Shaping a minibinder against D-fructose-6-phosphate amidotransferase

The target was a bacterial D-fructose-6-phosphate amidotransferase, possibly a single domain of the protein. The binding site combined a helix with neighbouring strands and a loop, offering a mix of nonpolar and charged side chains.

Target sequence: MKVYIVADITVHDPETYQKYIEQVPATVTKYGGHYLVRAGKVTGGAEGWQPQGRLVIIEFPGQQAYERWKNSDEYQTIAKIRESASTSRAFLAEGFEASGS

Starting sequence of the 88-residue minibinder: SMNGMLSPAFVRAIARERKQLVRRMERAGLEADAEYLSLLTSEFEEAKTAAEQRKVVQYLVRFLDRVAEREGDREARRIAEILKRVLA

Predicted complex (target, then binder):
Amino acid sequence: MKVYIVADITVHDPETYQKYIEQVPATVTKYGGHYLVRAGKVTGGAEGWQPQGRLVIIEFPGQQAYERWKNSDEYQTIAKIRESASTSRAFLAEGFEASGS
Amino acid sequence: SMNGMLSPAFVRAIARERKQLVRRMERAGLEADAEYLSLLTSEFEEAKTAAEQRKVVQYLVRFLDRVAEREGDREARRIAEILKRVLA
């Protein structure tokens, strides 16, 4: 079952954050993930709920792939860059799969 | 000069130029550059004070200068030069 990490990222130090942007895609790809939403202005949407910052959505083929990525040394190293340059809120959501399979 | 907020007409004109550059970067496989330019564009449009606008313009100039030098991109150079005059 595919899983989706959904993140709302407020950038405080754009130049430091740029270093994270340059390095993180390779770590995502290594563990079988790929971006569905890769930041940018969110437009429209329902009243009362929108991300406060940049919306990021990354798809992984399963919970185990996500956990391997999140706990990897290469991602943990670059995650410190993101943490120093931004404030984020994130959650993991399970994808939809028809139960009548 | 960045003594006050930039006019809405100027902001829109710069926004159009940056959109074209983002699309070119995406077609060229410069995805990290395109993402960073999109970040700075959003901050430029969302800035609420002259000080915030000035800071974002400084980030844009530094970034566009690097792109112009690295890629030989004439449009990045042109936009950077326009923005440098605003900072002066």

All structures and outcomes here were computed, so even the plausible binding effects are predictions rather than measurements.

The target's helix presented Pro14, Glu15, Tyr17, Gln18, Ile21 and Glu22, with Val11, Arg38 and Arg54 on strands and Ala39 in a loop. The starting binder met this surface mostly with its second helix. Its Tyr36 lay across target Pro14, Gln18 and Ile21, its Leu39 against Val11 and Arg54, its Leu40 against Pro14 and its Ala32 against Glu22. Binder Glu31 and Glu35 formed salt bridges with target Arg38, and Glu35 also touched Ile21. From the binder's third helix, Tyr59 rested on target Pro14 and Glu15, Arg62 paired with Glu15, and Arg66 hydrogen-bonded to Gln18.

A script chose substitutions in the binder, and each trial was built on and compared with the running best, initially the starting design.

Trial 1. With L39Y+R66V, the modelled interface deteriorated sharply. The binder no longer had a reliable placement, so the new contacts could not be read. Tyrosine may have been too bulky for the space Leu39 filled beside target Val11 and Arg54, while valine could not replace Arg66's hydrogen bond to target Gln18. Either change could have been responsible.

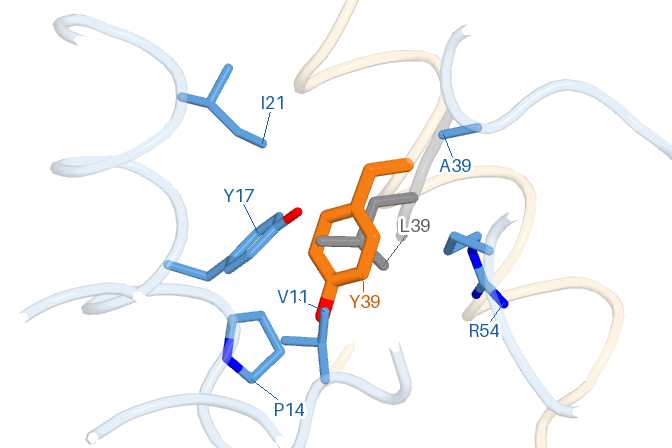
L39Y near target Val11, Pro14, Tyr17 and Arg54, with the old side chain in gray, the new one in orange and target residues in blue. Dashes in these pictures mark polar contacts in a single prediction; the text goes by what most predictions agree on, which may be fewer bonds.

Trial 2. A32K+R62K made the modelled interaction much weaker and left the docking uncertain. Binder Ala32 had sat against target Glu22, and Arg62 had formed a salt bridge with Glu15. Lysine would seem to suit both acidic partners, but it needs far more room than alanine and offers fewer hydrogen-bonding options than arginine. Matching charges was evidently not enough for this pair.

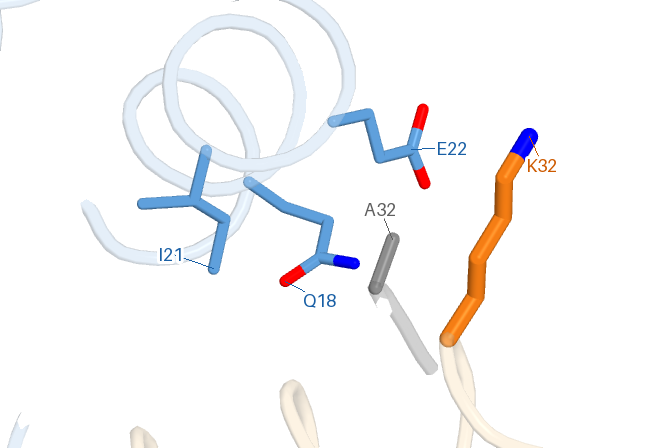
A32K beside target Gln18, Ile21 and Glu22.

Trial 3. The modelled interface deteriorated badly under E35Q+L39K, with no dependable pose emerging. Glutamine removed the charge that binder Glu35 had offered target Arg38. Lysine put a positive charge where Leu39 had touched nonpolar Val11 and positive Arg54. Both changes plausibly clashed with this basic side of the site, though their effects could not be separated.

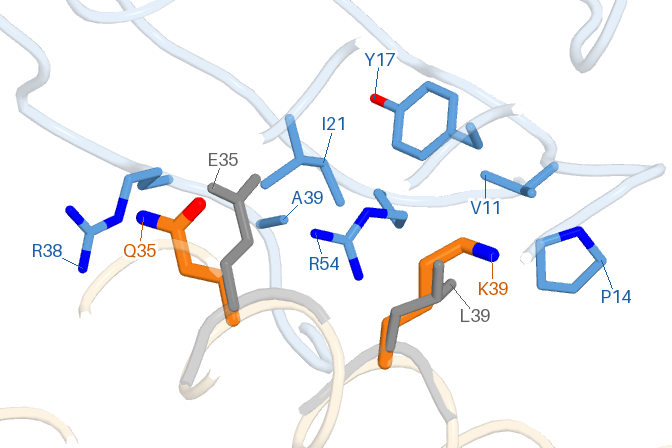
E35Q+L39K laid onto the earlier design's pose, near target Val11, Ile21, Arg38 and Arg54.

Trial 4. L39M+L40A also gave a far weaker modelled interaction, and the binder's position became unclear. The two leucines had covered target Val11, Arg54 and Pro14. Methionine is more flexible than leucine and alanine is much shorter, so the pair probably lost a snug fit despite remaining nonpolar.

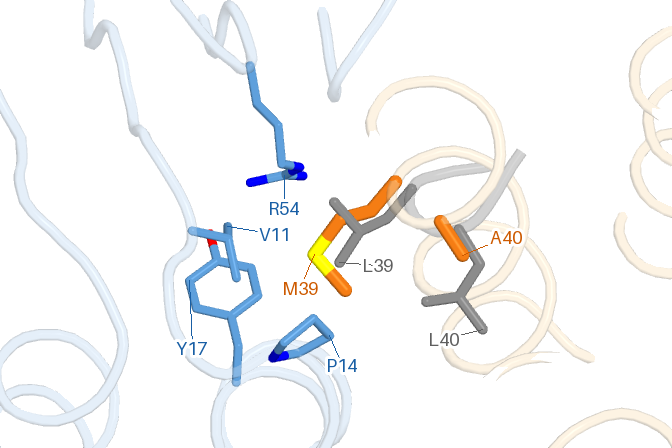
L39M+L40A near target Val11, Pro14, Tyr17 and Arg54.

Trial 5. Y36K alone caused a large deterioration of the modelled interface. Binder Tyr36 had spread its ring over target Pro14, Gln18 and Ile21, and the lysine variant could not be docked with confidence. A slender, charged side chain was probably a poor replacement for a broad aromatic surface spanning two turns of the target helix.

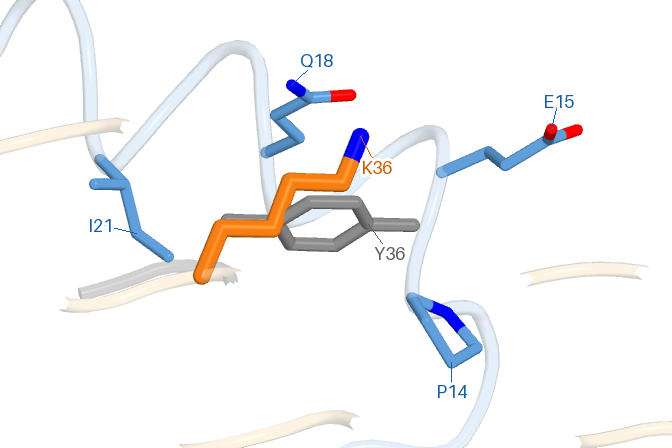
Y36K laid onto the earlier design's pose, beside target Pro14, Glu15, Gln18 and Ile21.

Trial 6. After S42T+E45D, the modelled interaction stayed about the same. Neither position on the binder's second helix made consistent contact with the target before or after. Conservative changes outside the contact surface apparently had little to disturb, and the starting design remained the running best.

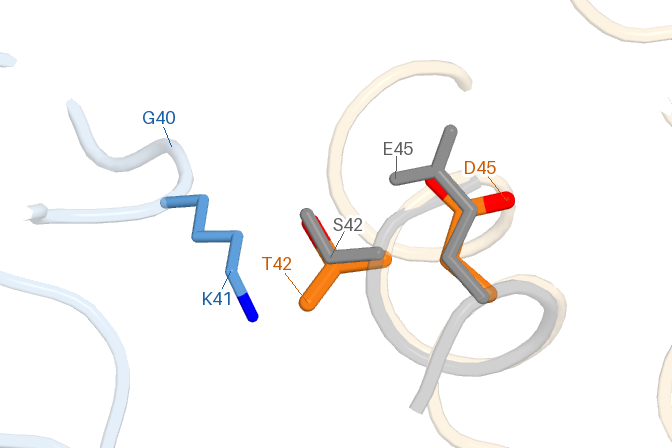
S42T+E45D with target Gly40 and Lys41.

Trial 7. E31N+L39I made the modelled interaction weaker. Binder Asn31 only grazed target Arg38, where Glu31 had formed a salt bridge. Ile39 kept the contacts with Val11 and Arg54 and added Tyr17, while binder Glu35 reached target Ala39 and Tyr36 reached Glu15. These additions did not compensate. The lost charge pair or the fit of isoleucine, which branches close to the backbone, may have been the cost.

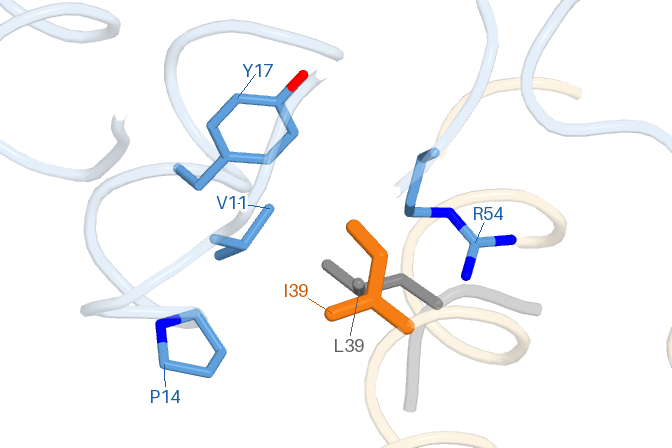
L39I among target Val11, Pro14, Tyr17 and Arg54.

Trial 8. S42W left the modelled interface essentially unchanged. The large tryptophan reached target Lys41, whereas the binder's serine had had no regular partner. This position seemed to have room to spare, but a contact on the fringe of the site brought no clear benefit, and the substitution was not kept.

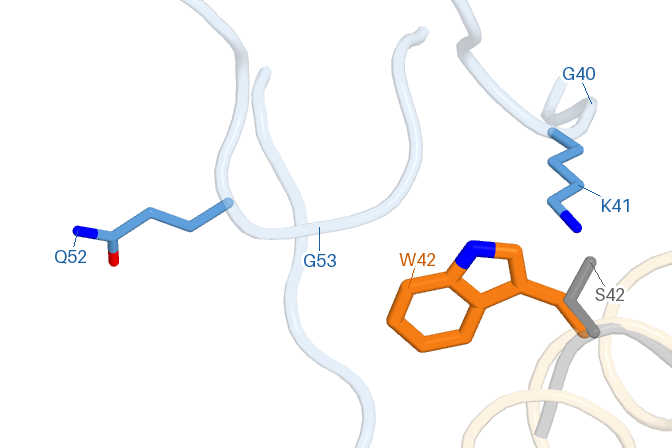
S42W near target Gly40, Lys41, Gln52 and Gly53.

Trial 9. With Q20R+S38D, the modelled interface improved. Binder Ser38 had only brushed target Arg54, but Asp38 formed a salt bridge with it, and binder Ala32 also picked up target Ile21. Position 20, on the first helix, had no lasting target contact as either glutamine or arginine. The new pairing with Arg54 was the most visible explanation, although the two substitutions were not tested apart. Both were carried into the new running best.

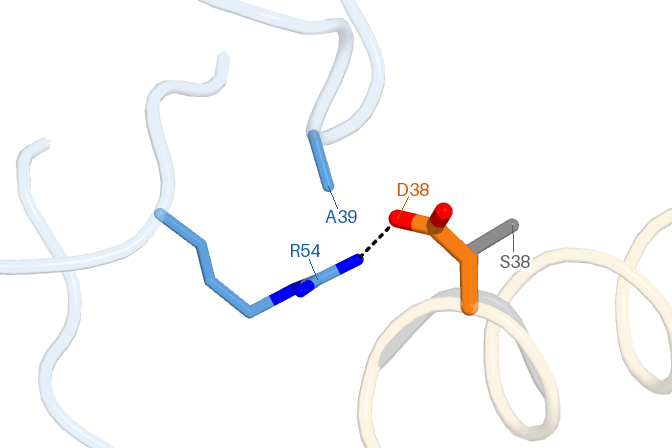
S38D beside target Ala39 and Arg54.

Trial 10. The modelled interaction became far weaker with E35K+L39M, and no trustworthy pose remained. Binder Glu35 had lain against target Ile21 and paired with Arg38, so lysine probably turned an attraction into a repulsion. That fitted the result of trial 3, but both trials also replaced Leu39, leaving the share due to position 35 uncertain.

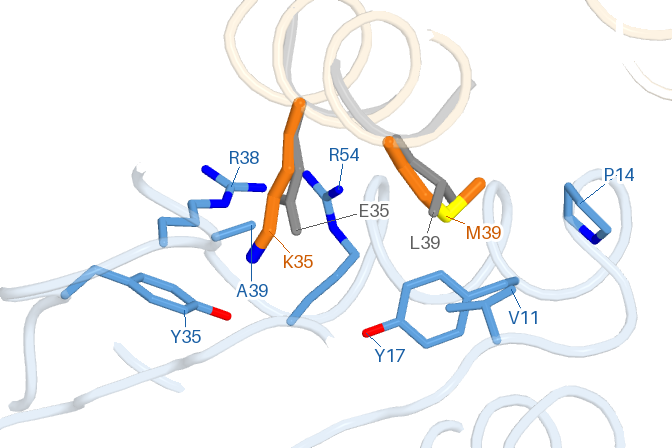
E35K+L39M laid onto the earlier design's pose, near target Val11, Tyr17, Arg38 and Arg54.

Trial 11. E43M strengthened the modelled interaction. Binder Glu43 had only skimmed target Val11 and Pro14, whereas methionine settled against Pro14. A flexible nonpolar side chain likely suited the proline ring better than a carboxylate, which favors being surrounded by water. The gain came even though binder Ala32 lost its contact with target Ile21, and Met43 joined the running best.

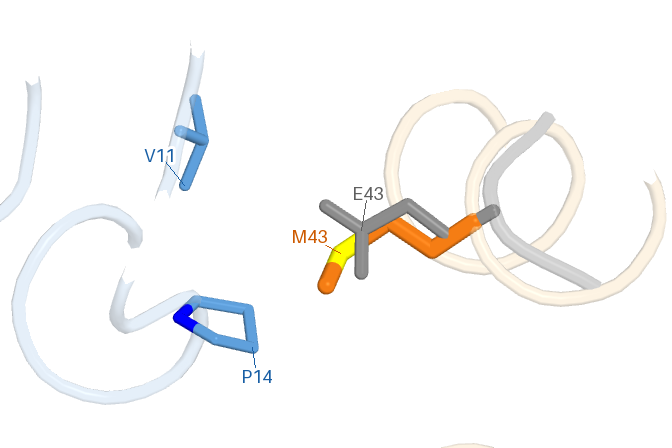
E43M next to target Val11 and Pro14.

Trial 12. Y36H+R62Q produced a steep deterioration of the modelled interface, and the binder shifted on the target. Its His36 touched target Pro14, Glu15 and Gln18 and hydrogen-bonded to Gln18, but missed Ile21, which tyrosine had covered. Gln62 gave up the salt bridge to Glu15.

In the shifted pose, binder Leu39 moved from target Val11 to Ile21, Met43 reached Val11, and Ser42 hydrogen-bonded to Arg54. Binder Ala32 lost its packing against target Glu22, as did Glu35 against Arg38. The smaller ring, the missing charge or both may have unseated the original arrangement.

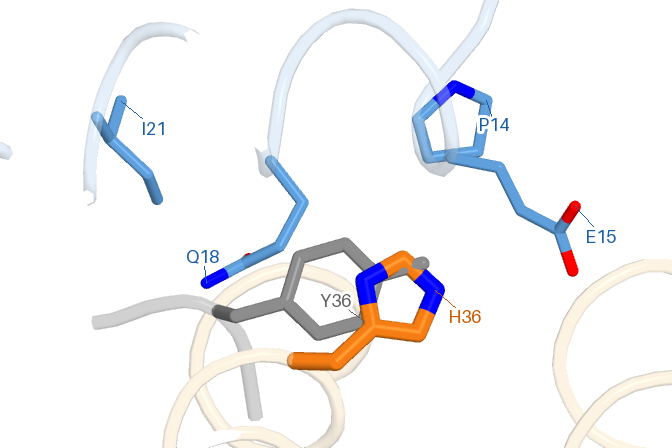
Y36H beside target Pro14, Glu15, Gln18 and Ile21.

Trial 13. S42D made little difference to the modelled interaction. Binder Ser42, by now in faint contact with target Arg54, became an aspartate that formed a salt bridge with it. Since binder Asp38 already engaged that arginine, a second partner may have had little to add. Like threonine and tryptophan before it, aspartate was tolerated here but not carried forward.

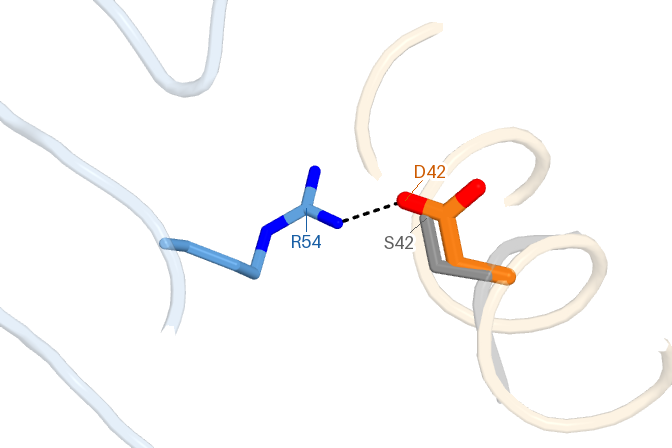
S42D with target Arg54.

Trial 14. Under L40E, the modelled interface deteriorated severely. Binder Leu40 had rested on target Pro14, and glutamate did not maintain that contact. Binder Asp33 also ended up near the like-charged target Glu22. Together with the alanine variant in trial 4, this suggested that position 40 needed a nonpolar side chain long enough to reach the proline.

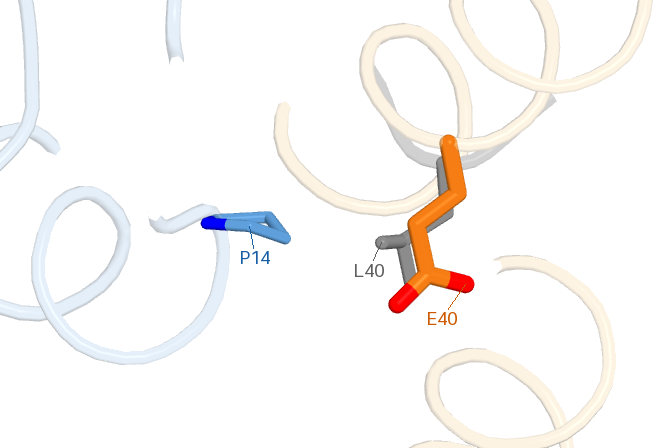
L40E near target Pro14.

Trial 15. L39W left the modelled interaction much weaker. In the running best, binder Leu39 touched target Val11, Pro14 and Arg54. Tryptophan kept all three and added Tyr17, while binder Arg62 gained packing against target Glu15 and Phe63 against Gln18. However, binder Leu40 came away from Pro14, and Asp33 approached target Glu22. The large ring probably forced its neighbours out of position, so the extra contacts came with a poorer overall fit.

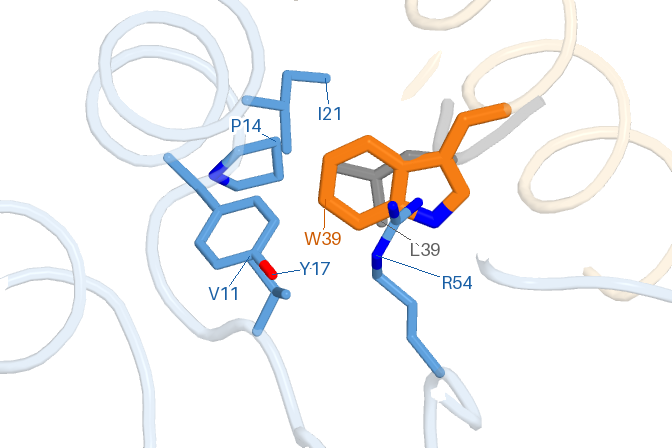
L39W among target Val11, Pro14, Tyr17, Ile21 and Arg54.

Trial 16. The modelled interface improved with R18L. This position on the binder's first helix had no consistent target contact with either side chain, so the contacts did not explain the gain. An effect on the binder's own fold or overall charge was possible but unproven. Leu18 was carried into the running best.

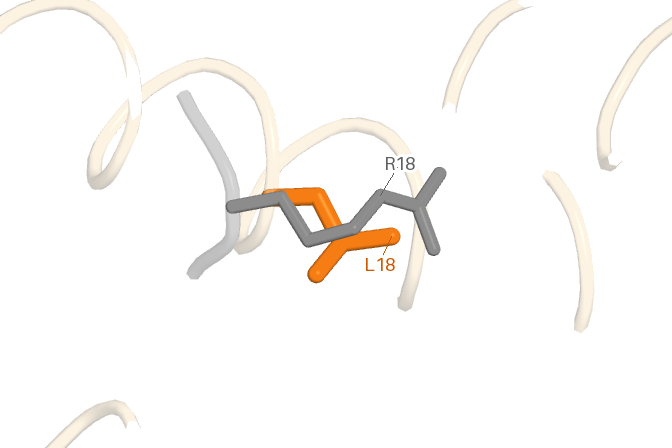
R18L on the binder, with no target residue close enough to be drawn.

Trial 17. L39M+Y59H weakened the modelled interaction. Binder Met39 retained target Val11, Pro14 and Arg54 and added Tyr17. His59 kept the tyrosine's contacts with target Pro14 and Glu15 and added a hydrogen bond to Glu15. The contacts alone did not account for the loss, though a more flexible chain at 39 or a smaller ring at 59 might have fitted less closely. The milder outcome hinted that the accompanying substitutions had mattered in the earlier methionine trials, albeit on different backgrounds.

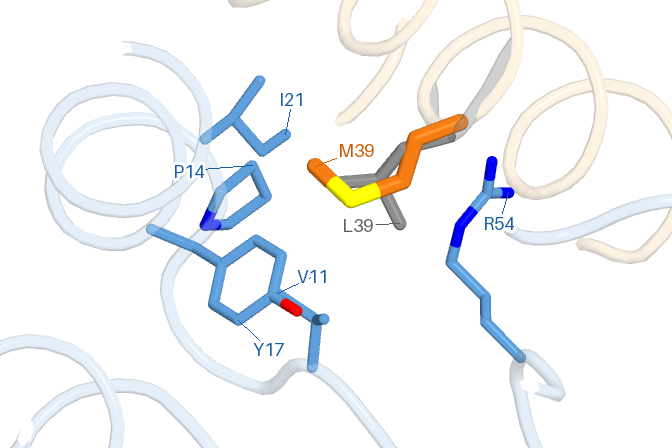
L39M among target Val11, Pro14, Tyr17, Ile21 and Arg54.

Trial 18. With D38N, the modelled interaction held roughly steady. The salt bridge from binder Asp38 to target Arg54 became a hydrogen bond from asparagine. A polar group able to reach the arginine therefore seemed sufficient, even without a negative charge. The running best kept its aspartate.

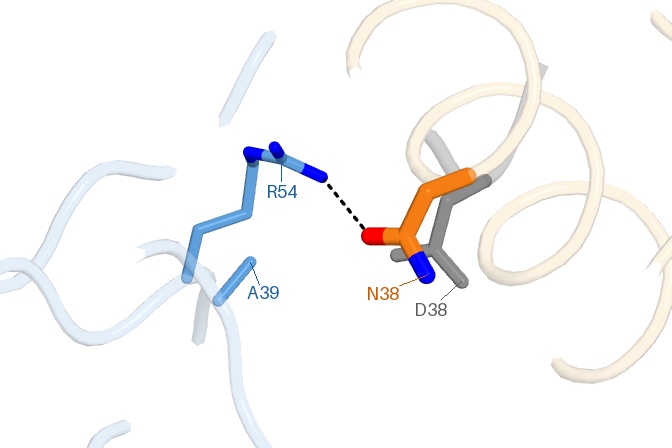
D38N beside target Ala39 and Arg54.

The overall best was the design from trial 16, carrying R18L+Q20R+S38D+E43M. Its modelled interface was far better than that of the starting design and was predicted with confidence.

Final sequence: SMNGMLSPAFVRAIARELKRLVRRMERAGLEADAEYLDLLTSMFEEAKTAAEQRKVVQYLVRFLDRVAEREGDREARRIAEILKRVLA

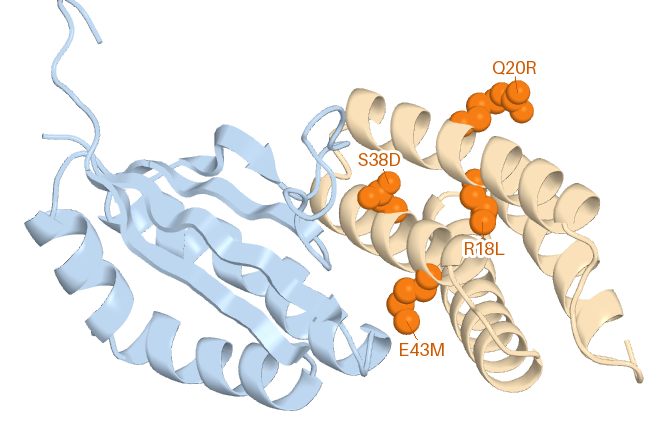
The whole final complex, with the target in pale blue, the binder in pale orange and side chains that differ from the start as orange spheres.

For this target, the predictions favor a closely fitted nonpolar patch around target Pro14, built mainly from the binder's second helix. That means a broad aromatic ring at binder position 36, reaching across to target Ile21, with leucines at 39 and 40 and methionine at 43. Tyr59 completes the patch from the third helix. Lysine at 36, tryptophan at 39 and glutamate at 40 are the clearest things to avoid, since each was very costly on its own. No variant that replaced Leu39 matched the running best.

Around that patch, the predictions favor an acid at binder position 35 for target Arg38, aspartate or asparagine at 38 for target Arg54, arginine at 62 for target Glu15, and a small residue at 32. The evidence for positions 32, 35 and 62 came only from paired substitutions and is less certain. Position 42 accepted varied side chains without benefit, while leucine at 18 helped without touching the target. Above all, the predictions favor preserving the central fit, since extra contacts repeatedly failed to make up for disturbing it.